# Substitutions in a minibinder against an acyl-CoA thioesterase

A histidine sits on a strand of the target, an acyl-CoA thioesterase from a Gemmatimonadota bacterium, just after a loop bearing a lysine and an arginine. A 72-residue helical minibinder is modelled against this site. All structures and binding effects here are computed and would need experimental confirmation.

Target: MSDTLFRFQHPVDVRFKDIDIGGHAHHSHALVYIEEARAAYWCEVSGRSGLDGVDYILAEARIRYHARVLWPNRLAVGARVSRLGKRHFVMEYEVRSEDGELLVSAETTQVMYDYEAGASKPMPPRVRDAIDSRDGPFGPGGKPK

Starting binder: GERPLTEPQFWYALSVELEEEFEELKEKKGKKVSDEEDDKIFAKMLEEWKKNPSSFTLSKLRKLVREYLGLN

The two are predicted to dock like this:
């Protein structure tokens, strides 16, 4: 029986090129690791294949570093929606080493975006329902119930 | 003062602000905003932002949304 908050998990291999002179991954790569998980999550809830189906823009990211990211390692990136609005969603992430150690935690805010119109758009109801069934229920103001 | 919203911040702030003010409208006046009304207000706020994005702040956004909804 699993009670894990992060039911969606995505593997990410640390690349040798991620390692800087300090002997561990440069802190900027945390954005890349969580983005890979976010993109995979989005493909599942949207039913679209590939990155062509990614119809949001990033408005904000907050990252907390708990331990160094070393090479080689096969990271497990947990991702979930923590707030769900009509035109935005907030995601939380936990980046763990292959041994289960928490290395990075993060939060990102995405806004649904119509690239042709150059403006934000409502999240399709079917996608909203899919997110709600995975990480919900969500109530007024997009907050967890 | 207050710094103008960047474009991504504007989209996010507008999304949050509409949801918060719609809840207040429901609580105080018993009025529920339809998806069609939501889209019209959203389009109106986009028009207002485009007039002068370099000076469009969160406070200005909040004021405009509340004015359009009849909230003070």
């Amino acid at each position: 029986m699993s009670d894990t908050l992060f039911r969606f998990q995505h593997p990410v291999d640390v690349r040798f090129k991620d390692i800087d002179i300090g002997g561990h991954a440069h802190h900027s790569h945390a954005l890349v690791y969580i983005e890979e998980a976010r993109a995979a999550y989005w493909c599942e809830v949207s039913g679209r294949s590939g990155l062509d189906g990614v119809d949001y823009i990033l408005a904000e990211a907050r990252i907390r570093y708990h331990a160094r990211v070393l090479w080689p390692n096969r990271l497990a990136v947990g991702a979930r929606v923590s707030r769900l609005g009509k035109r935005h969603f907030v995601m939380e992430y936990e980046v763990r080493s292959e041994d289960g150690e928490l290395l990075v935690s993060a939060e990102t805010t995405q806004v649904m975006y119509d690239y042709e119109a150059g403006a934000s758009k409502p999240m399709p109801p079917r996608v909203r329902d899919a997110i709600d069934s995975r990480d919900g229920p969500f109530g007024p103001g997009g907050k967890p119930k | 003062g207050e710094r103008p919203l960047t474009e991504p911040q504007f989209w996010y702030a507008l999304s949050v602000e509409l949801e918060e003010e719609f809840e207040e409208l429901k609580e105080k006046k018993g009025k529920k905003v339809s998806d069609e009304e939501d889209d019209k207000i959203f389009a109106k706020m986009l028009e207002e932002w485009k007039k002068n994005p370099s000076s469009f702040t969160l406070s200005k956004l909040r004021k405009l949304v509340r004015e359009y909804l009849g909230l003070n």

Each candidate alters the best design so far, initially the starting binder, and is compared with it. Substituted residues always belong to the binder.

## Pro8Tyr + Trp11Leu + Asp35Gln

Problem: Does predicted binding get worse or better with Pro8Tyr + Trp11Leu + Asp35Gln?

Solution: Worse, most likely. In helix 1, Tyr8 keeps proline's contacts, but Leu11 reaches only the target's Tyr113, where tryptophan also covers Val111, Ala119 and Ser120. In helix 2, neutral Gln35 forfeits a salt bridge to the target's Lys86. Either loss could contribute.

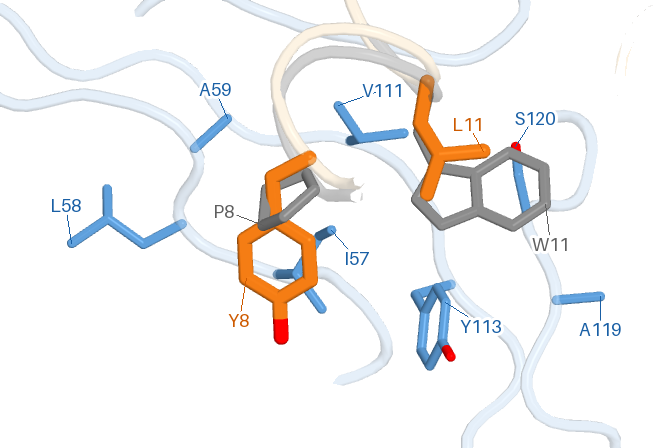
Trp11Leu and Pro8Tyr near the target's Ile57, Ala59 and Tyr113, with old side chains gray, new ones orange and target residues blue. Only one of the repeated predictions is pictured each time, with dashes for its possible hydrogen bonds; the description keeps to bonds found in a majority of the models.

## Tyr12Asn + Asp38Arg

Problem: Predict the effect of Tyr12Asn + Asp38Arg on complex formation.

Solution: It is predicted to be strongly disfavoured, with no reliable binding arrangement. Tyr12 lies against the target's His88 and Thr109, which little asparagine may cover poorly. Arg38 puts a positive charge where aspartate pairs with the target's Lys86 and Arg87, inviting repulsion.

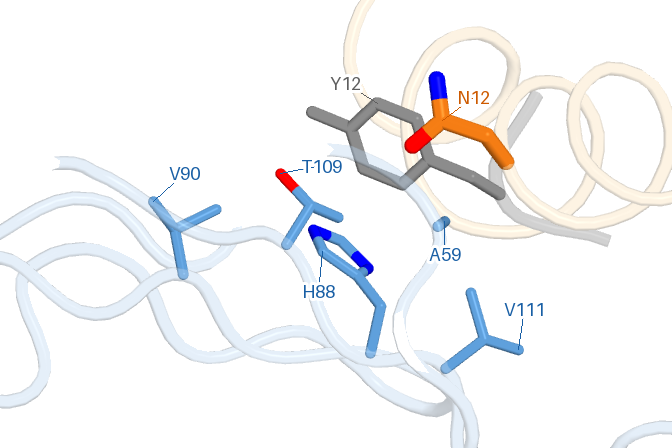
Tyr12Asn with the target's His88 and Thr109.

## Glu7Val + Ser15Tyr

Problem: How does Glu7Val + Ser15Tyr change affinity?

Solution: It probably lowers it greatly, and the binder's placement becomes uncertain. Glu7 only grazes the target, whereas Ser15 hydrogen-bonds to the target's His88. Crowding by a tyrosine ring there is the likelier cause.

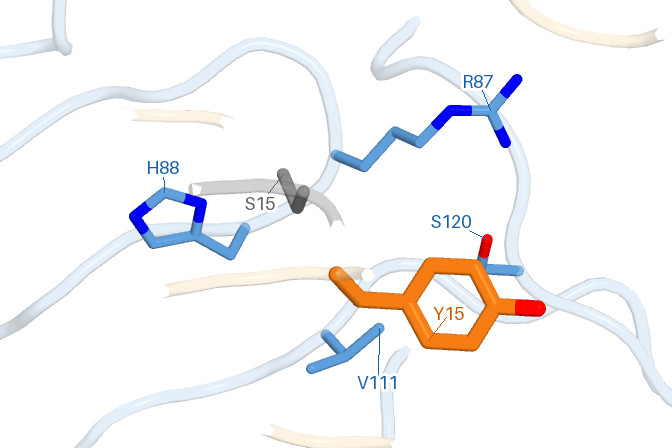
Ser15Tyr with the target's Arg87 and His88.

## Trp11Ser + Ser15Thr

Problem: I need a binder at least as good as the best design so far. Does Trp11Ser + Ser15Thr clear that bar?

Solution: No, it is predicted to fall short. Ser11 gains a hydrogen bond to the target's Ser120 backbone but loses Val111 and Tyr113. Thr15 leaves the target's His88 for Arg87 and Ser120. The new polar contacts apparently cannot repay these losses.

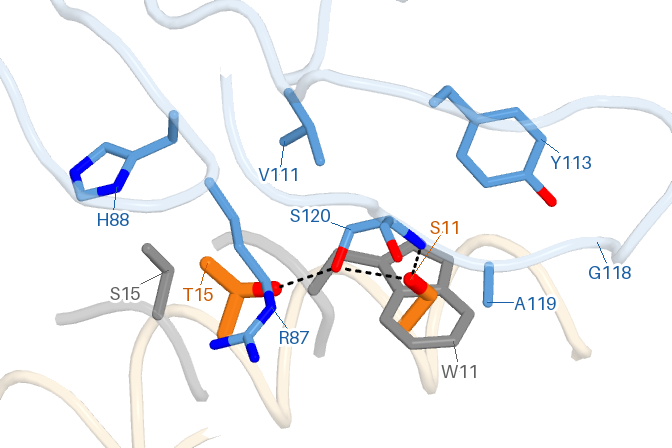
Trp11Ser and Ser15Thr with the target's His88, Tyr113 and Ser120.

## Glu21Leu + Glu23Arg

Problem: Is Glu21Leu + Glu23Arg expected to enhance or reduce affinity?

Solution: It is expected to enhance it, and both substitutions are carried forward. Position 21 makes no lasting target contact either way, and Arg23 only brushes the target's Pro140, on which glutamate rests. Tyr12 picks up the target's Val111, but the contacts do not clearly explain the gain.

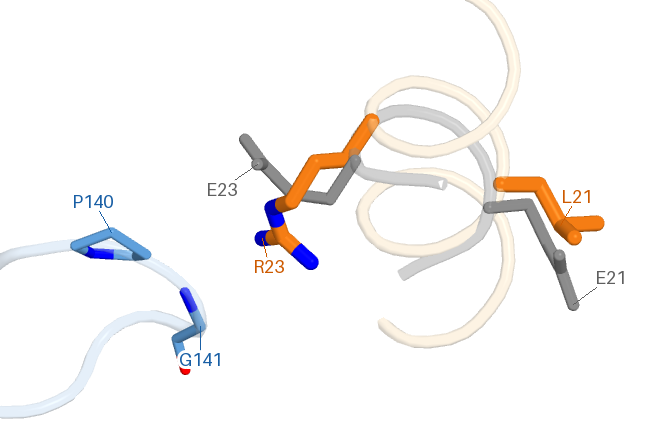
Glu23Arg and Glu21Leu, shown with the target's Pro140 and Gly141.

## Pro8Ile + Trp11Pro + Asp35Tyr

Problem: Does Pro8Ile + Trp11Pro + Asp35Tyr make binding worse or better?

Solution: Much worse, most likely, with no dependable complex modelled. Proline at 11 removes a broad packing surface and may distort helix 1. Tyr35 cannot form the salt bridge to the target's Lys86, and Ile8 reshapes the side chain facing Ile57 and Ala59.

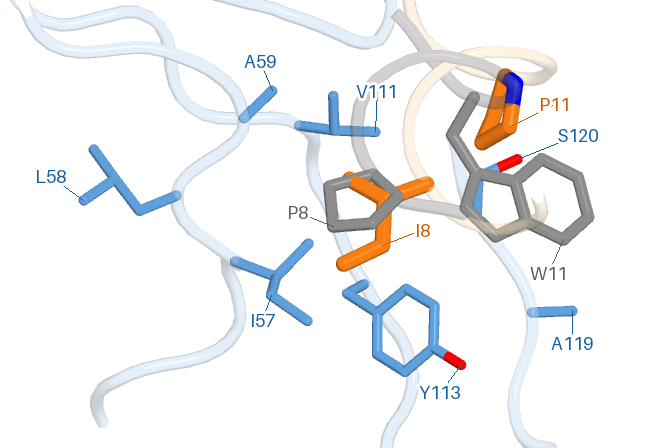
Trp11Pro and Pro8Ile with the target's Ile57, Ala59 and Tyr113.

## Glu7Asp + Leu46Ile

Problem: What do you predict for complex formation with Glu7Asp + Leu46Ile?

Solution: It is predicted to be disfavoured. Both positions lose their faint target contacts. Pro8 also leaves the target's Ile57 and Ala59, and Tyr12 leaves His88, suggesting that conservative changes at the rim can shift helix 1.

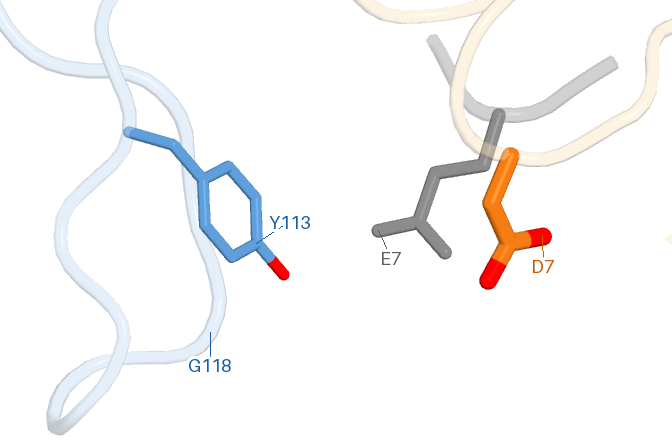
Glu7Asp with the target's Tyr113 and Gly118.

## Tyr12Lys + Glu19Asp

Problem: What does Tyr12Lys + Glu19Asp do to affinity?

Solution: It probably leaves it about unchanged, and neither substitution is adopted here. Lys12 gives up the target's His88 and Val111 but keeps Thr109, reaches Ala59 and forms a salt bridge with Glu60, perhaps an even trade. Asp19 preserves glutamate's hydrogen bond to the target's Lys86 backbone.

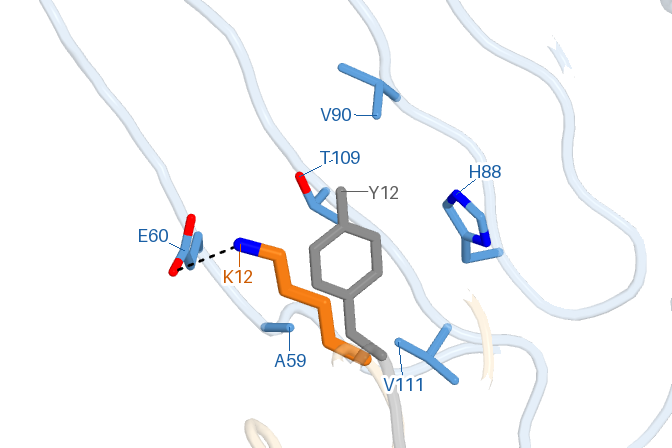
Tyr12Lys with the target's Glu60, His88 and Thr109.

## Ser15Asn + Glu19Met + Asp35Glu

Problem: Does Ser15Asn + Glu19Met + Asp35Glu at least match the best design so far?

Solution: No, it is predicted to fall far short, without a settled binding position. Asn15 may crowd the target's His88, and methionine is a poor substitute for the carboxylate bonded to the Lys86 backbone. Glu35 keeps its charge but changes its reach.

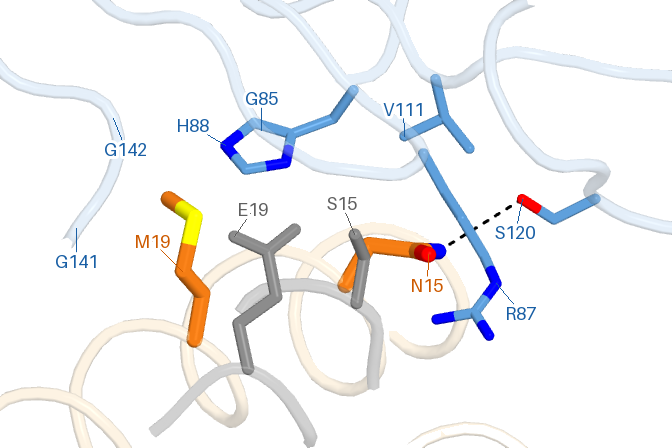
Glu19Met and Ser15Asn with the target's Gly85, Arg87 and His88.

## Tyr12Phe + Glu19Asp

Problem: Should Tyr12Phe + Glu19Asp enhance or reduce affinity?

Solution: It is expected to enhance it, and both are carried forward. Phe12 keeps the target's His88 and Thr109 and exchanges Val111 for Val90, a nonpolar neighbour that may suit a ring without a hydroxyl. Asp19 retains the backbone hydrogen bond. Since Asp19 with Lys12 only ties, phenylalanine looks preferable to lysine, though aspartate's own share is unknown.

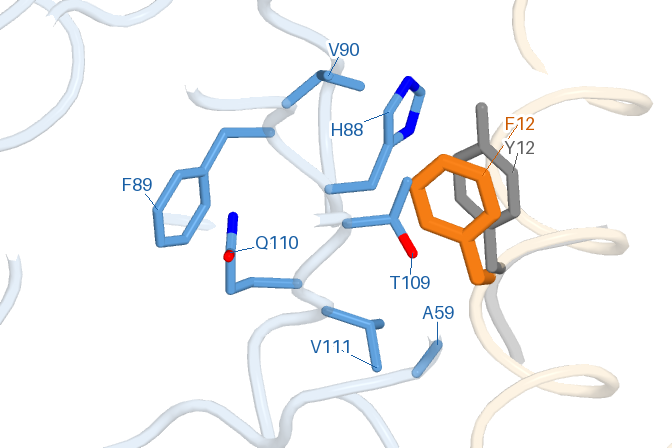
Tyr12Phe with the target's His88, Val90 and Thr109.

## Pro8Val + Gln9Met

Problem: Is binding worse or better with Pro8Val + Gln9Met?

Solution: Much worse, most likely. Val8 keeps proline's contacts, but Met9 loses glutamine's hydrogen bond to the target's Glu60. Trp11 also slips off the target's Val111 and Tyr113, and Phe12 off Val90, so the disturbance seems to spread along helix 1.

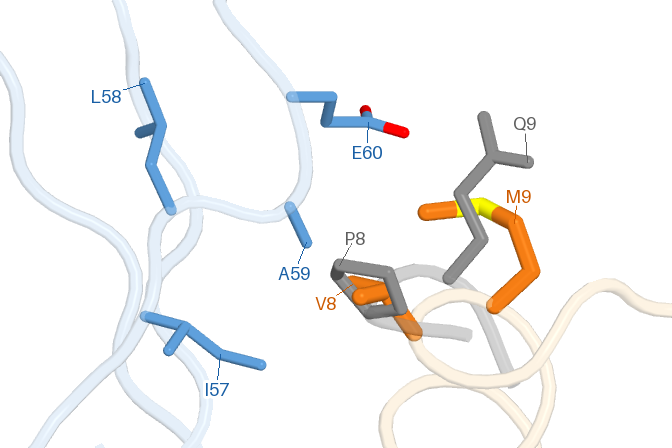
Pro8Val and Gln9Met with the target's Ile57, Ala59 and Glu60.

## Trp11Leu + Asp38Gln

Problem: Predict how Trp11Leu + Asp38Gln affects complex formation.

Solution: It is predicted to be essentially unaffected, and neither substitution is kept. This time Leu11 holds the target's Val111, Tyr113 and Ser120, so leucine can apparently serve. Gln38 trades salt bridges with the target's Lys86 and Arg87 for a hydrogen bond to Lys86, while Asp39 gains a possibly compensating bridge to that lysine.

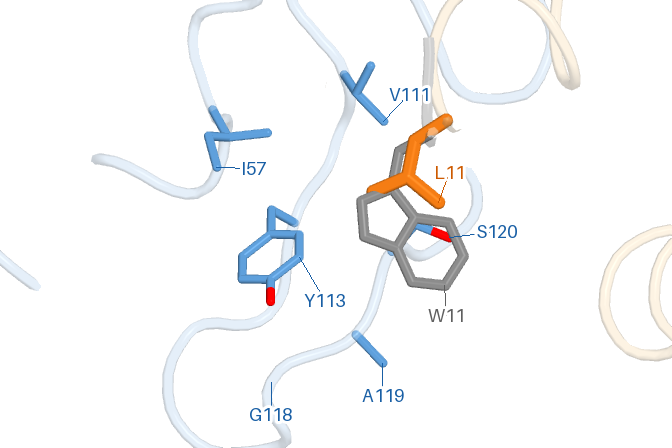
Trp11Leu with the target's Val111, Tyr113 and Ser120.

## Val16Ile + Asp19Met + Asp35Gly

Problem: How does affinity respond to Val16Ile + Asp19Met + Asp35Gly?

Solution: It probably drops sharply, and no convincing complex emerges. Both carboxylates being replaced engage the target's Lys86, one through its backbone and one through its charge. Glycine may also loosen helix 2, while Ile16 adds bulk beside the target's His88.

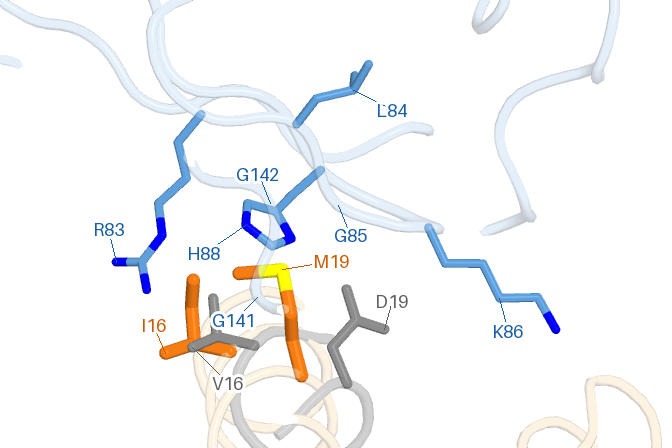
Asp19Met and Val16Ile with the target's Lys86 and His88.

## Pro8Ala + Phe12Asn

Problem: Is Pro8Ala + Phe12Asn at least as good as the best design so far?

Solution: No, it is predicted to fall far short. Ala8 loses the target's Ile57 and hardly reaches Ala59, while Asn12 abandons His88, Val90 and Thr109 for Ala59. The hydrogen bonds from Gln9 and Ser15 vanish too, suggesting that these smaller side chains cannot seat the helix.

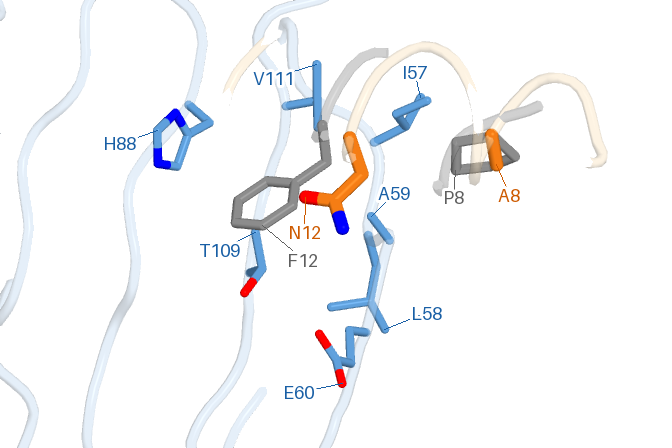
Phe12Asn and Pro8Ala with the target's Ile57, Ala59 and His88.

## Leu18Ser + Asp39Ala + Tyr68Leu

Problem: Would you expect Leu18Ser + Asp39Ala + Tyr68Leu to enhance or reduce affinity?

Solution: Enhancement is expected, and all three are carried forward. Positions 18, in helix 1, and 68, in helix 3, have no persistent target contact. Ala39 gives up a salt bridge to the target's Arg87, which Ser15 now touches. That bridge appears dispensable, but the contacts leave the gain unexplained.

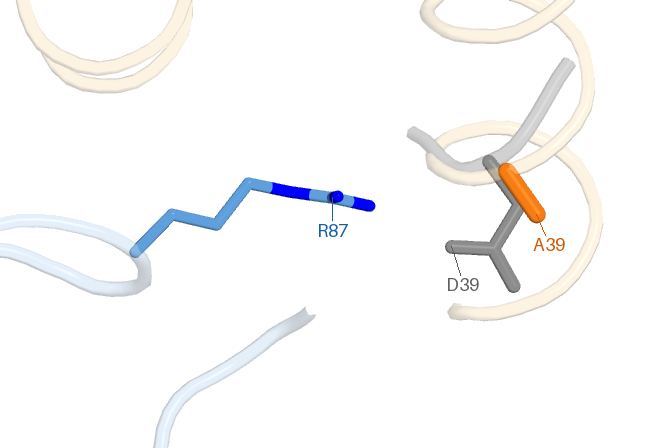
Asp39Ala with the target's Arg87.

## Gln9Tyr + Phe12Trp + Phe42Glu

Problem: Does binding worsen or improve with Gln9Tyr + Phe12Trp + Phe42Glu?

Solution: It most likely worsens greatly, leaving the binder without a clear placement. Tyr9 replaces the amide bonded to the target's Glu60, and Trp12 may be too large beside His88 and Val90. Glu42 removes a ring lying against the target's Arg87, and its complementary charge does not rescue the candidate.

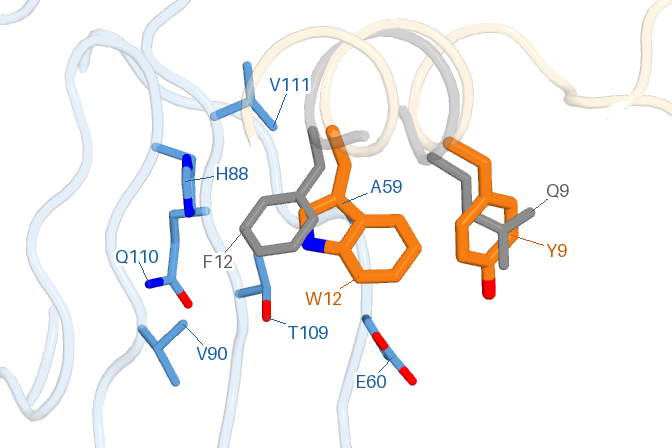
Phe12Trp and Gln9Tyr with the target's Glu60, His88 and Val90.

## Asp19Thr + Phe42Asp

Problem: Predict the outcome of Asp19Thr + Phe42Asp for complex formation.

Solution: It is predicted to be strongly disfavoured, with no trustworthy bound structure. Thr19 may fail to reach the target's Lys86 backbone, and Asp42 lacks phenylalanine's flat surface for Arg87. Either could be responsible.

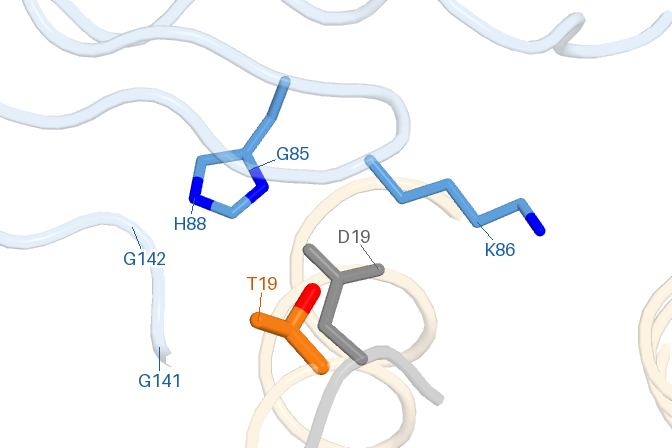
Asp19Thr with the target's Gly85 and Lys86.

## What this target wants from a binder

The best design overall carries Tyr12Phe + Leu18Ser + Glu19Asp + Glu21Leu + Glu23Arg + Asp39Ala + Tyr68Leu. It is predicted to bind far better than the start, with a confidently modelled interface.

Final binder: GERPLTEPQFWFALSVESDELFRELKEKKGKKVSDEEDAKIFAKMLEEWKKNPSSFTLSKLRKLVRELLGLN

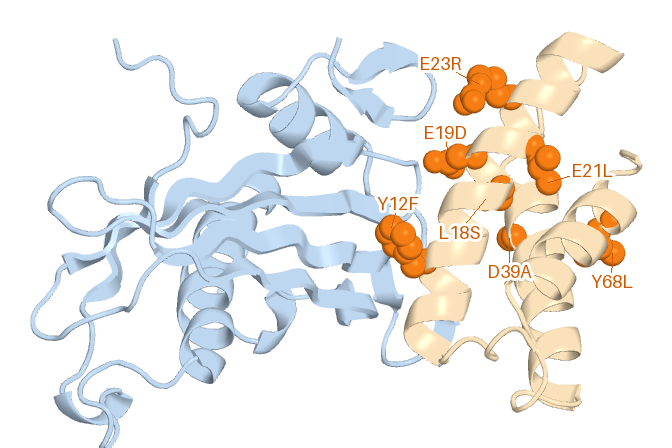
The whole final complex, with the target pale blue, the binder pale orange and side chains that differ from the start as orange spheres.

The predictions favour a helix laid across the target's strands. Binder Pro8 covers Ile57 and Ala59, and Gln9 hydrogen-bonds to Glu60. Position 11 needs a sizeable hydrophobic side chain for Val111 and Tyr113, either tryptophan or, in one setting, leucine. Phenylalanine does best at 12, against the target's His88, Val90 and Thr109, with lysine a workable alternative to tyrosine. Small Ser15 and Val16 suit the space beside that histidine.

At the target's basic loop, the predictions favour a carboxylate at binder position 19 for the Lys86 backbone, Asp35 and Asp38 for salt bridges, and Phe42 against Arg87. Glutamine appears tolerable at 38, and 39 needs no charge.

Because substitutions come in groups, the cautions are inferences. The predictions argue against replacing Pro8 or Asp35, serine or proline at 11, asparagine or tryptophan at 12, enlarging Ser15, losing the acid at 19, a positive charge at 38, and an acid in place of Phe42.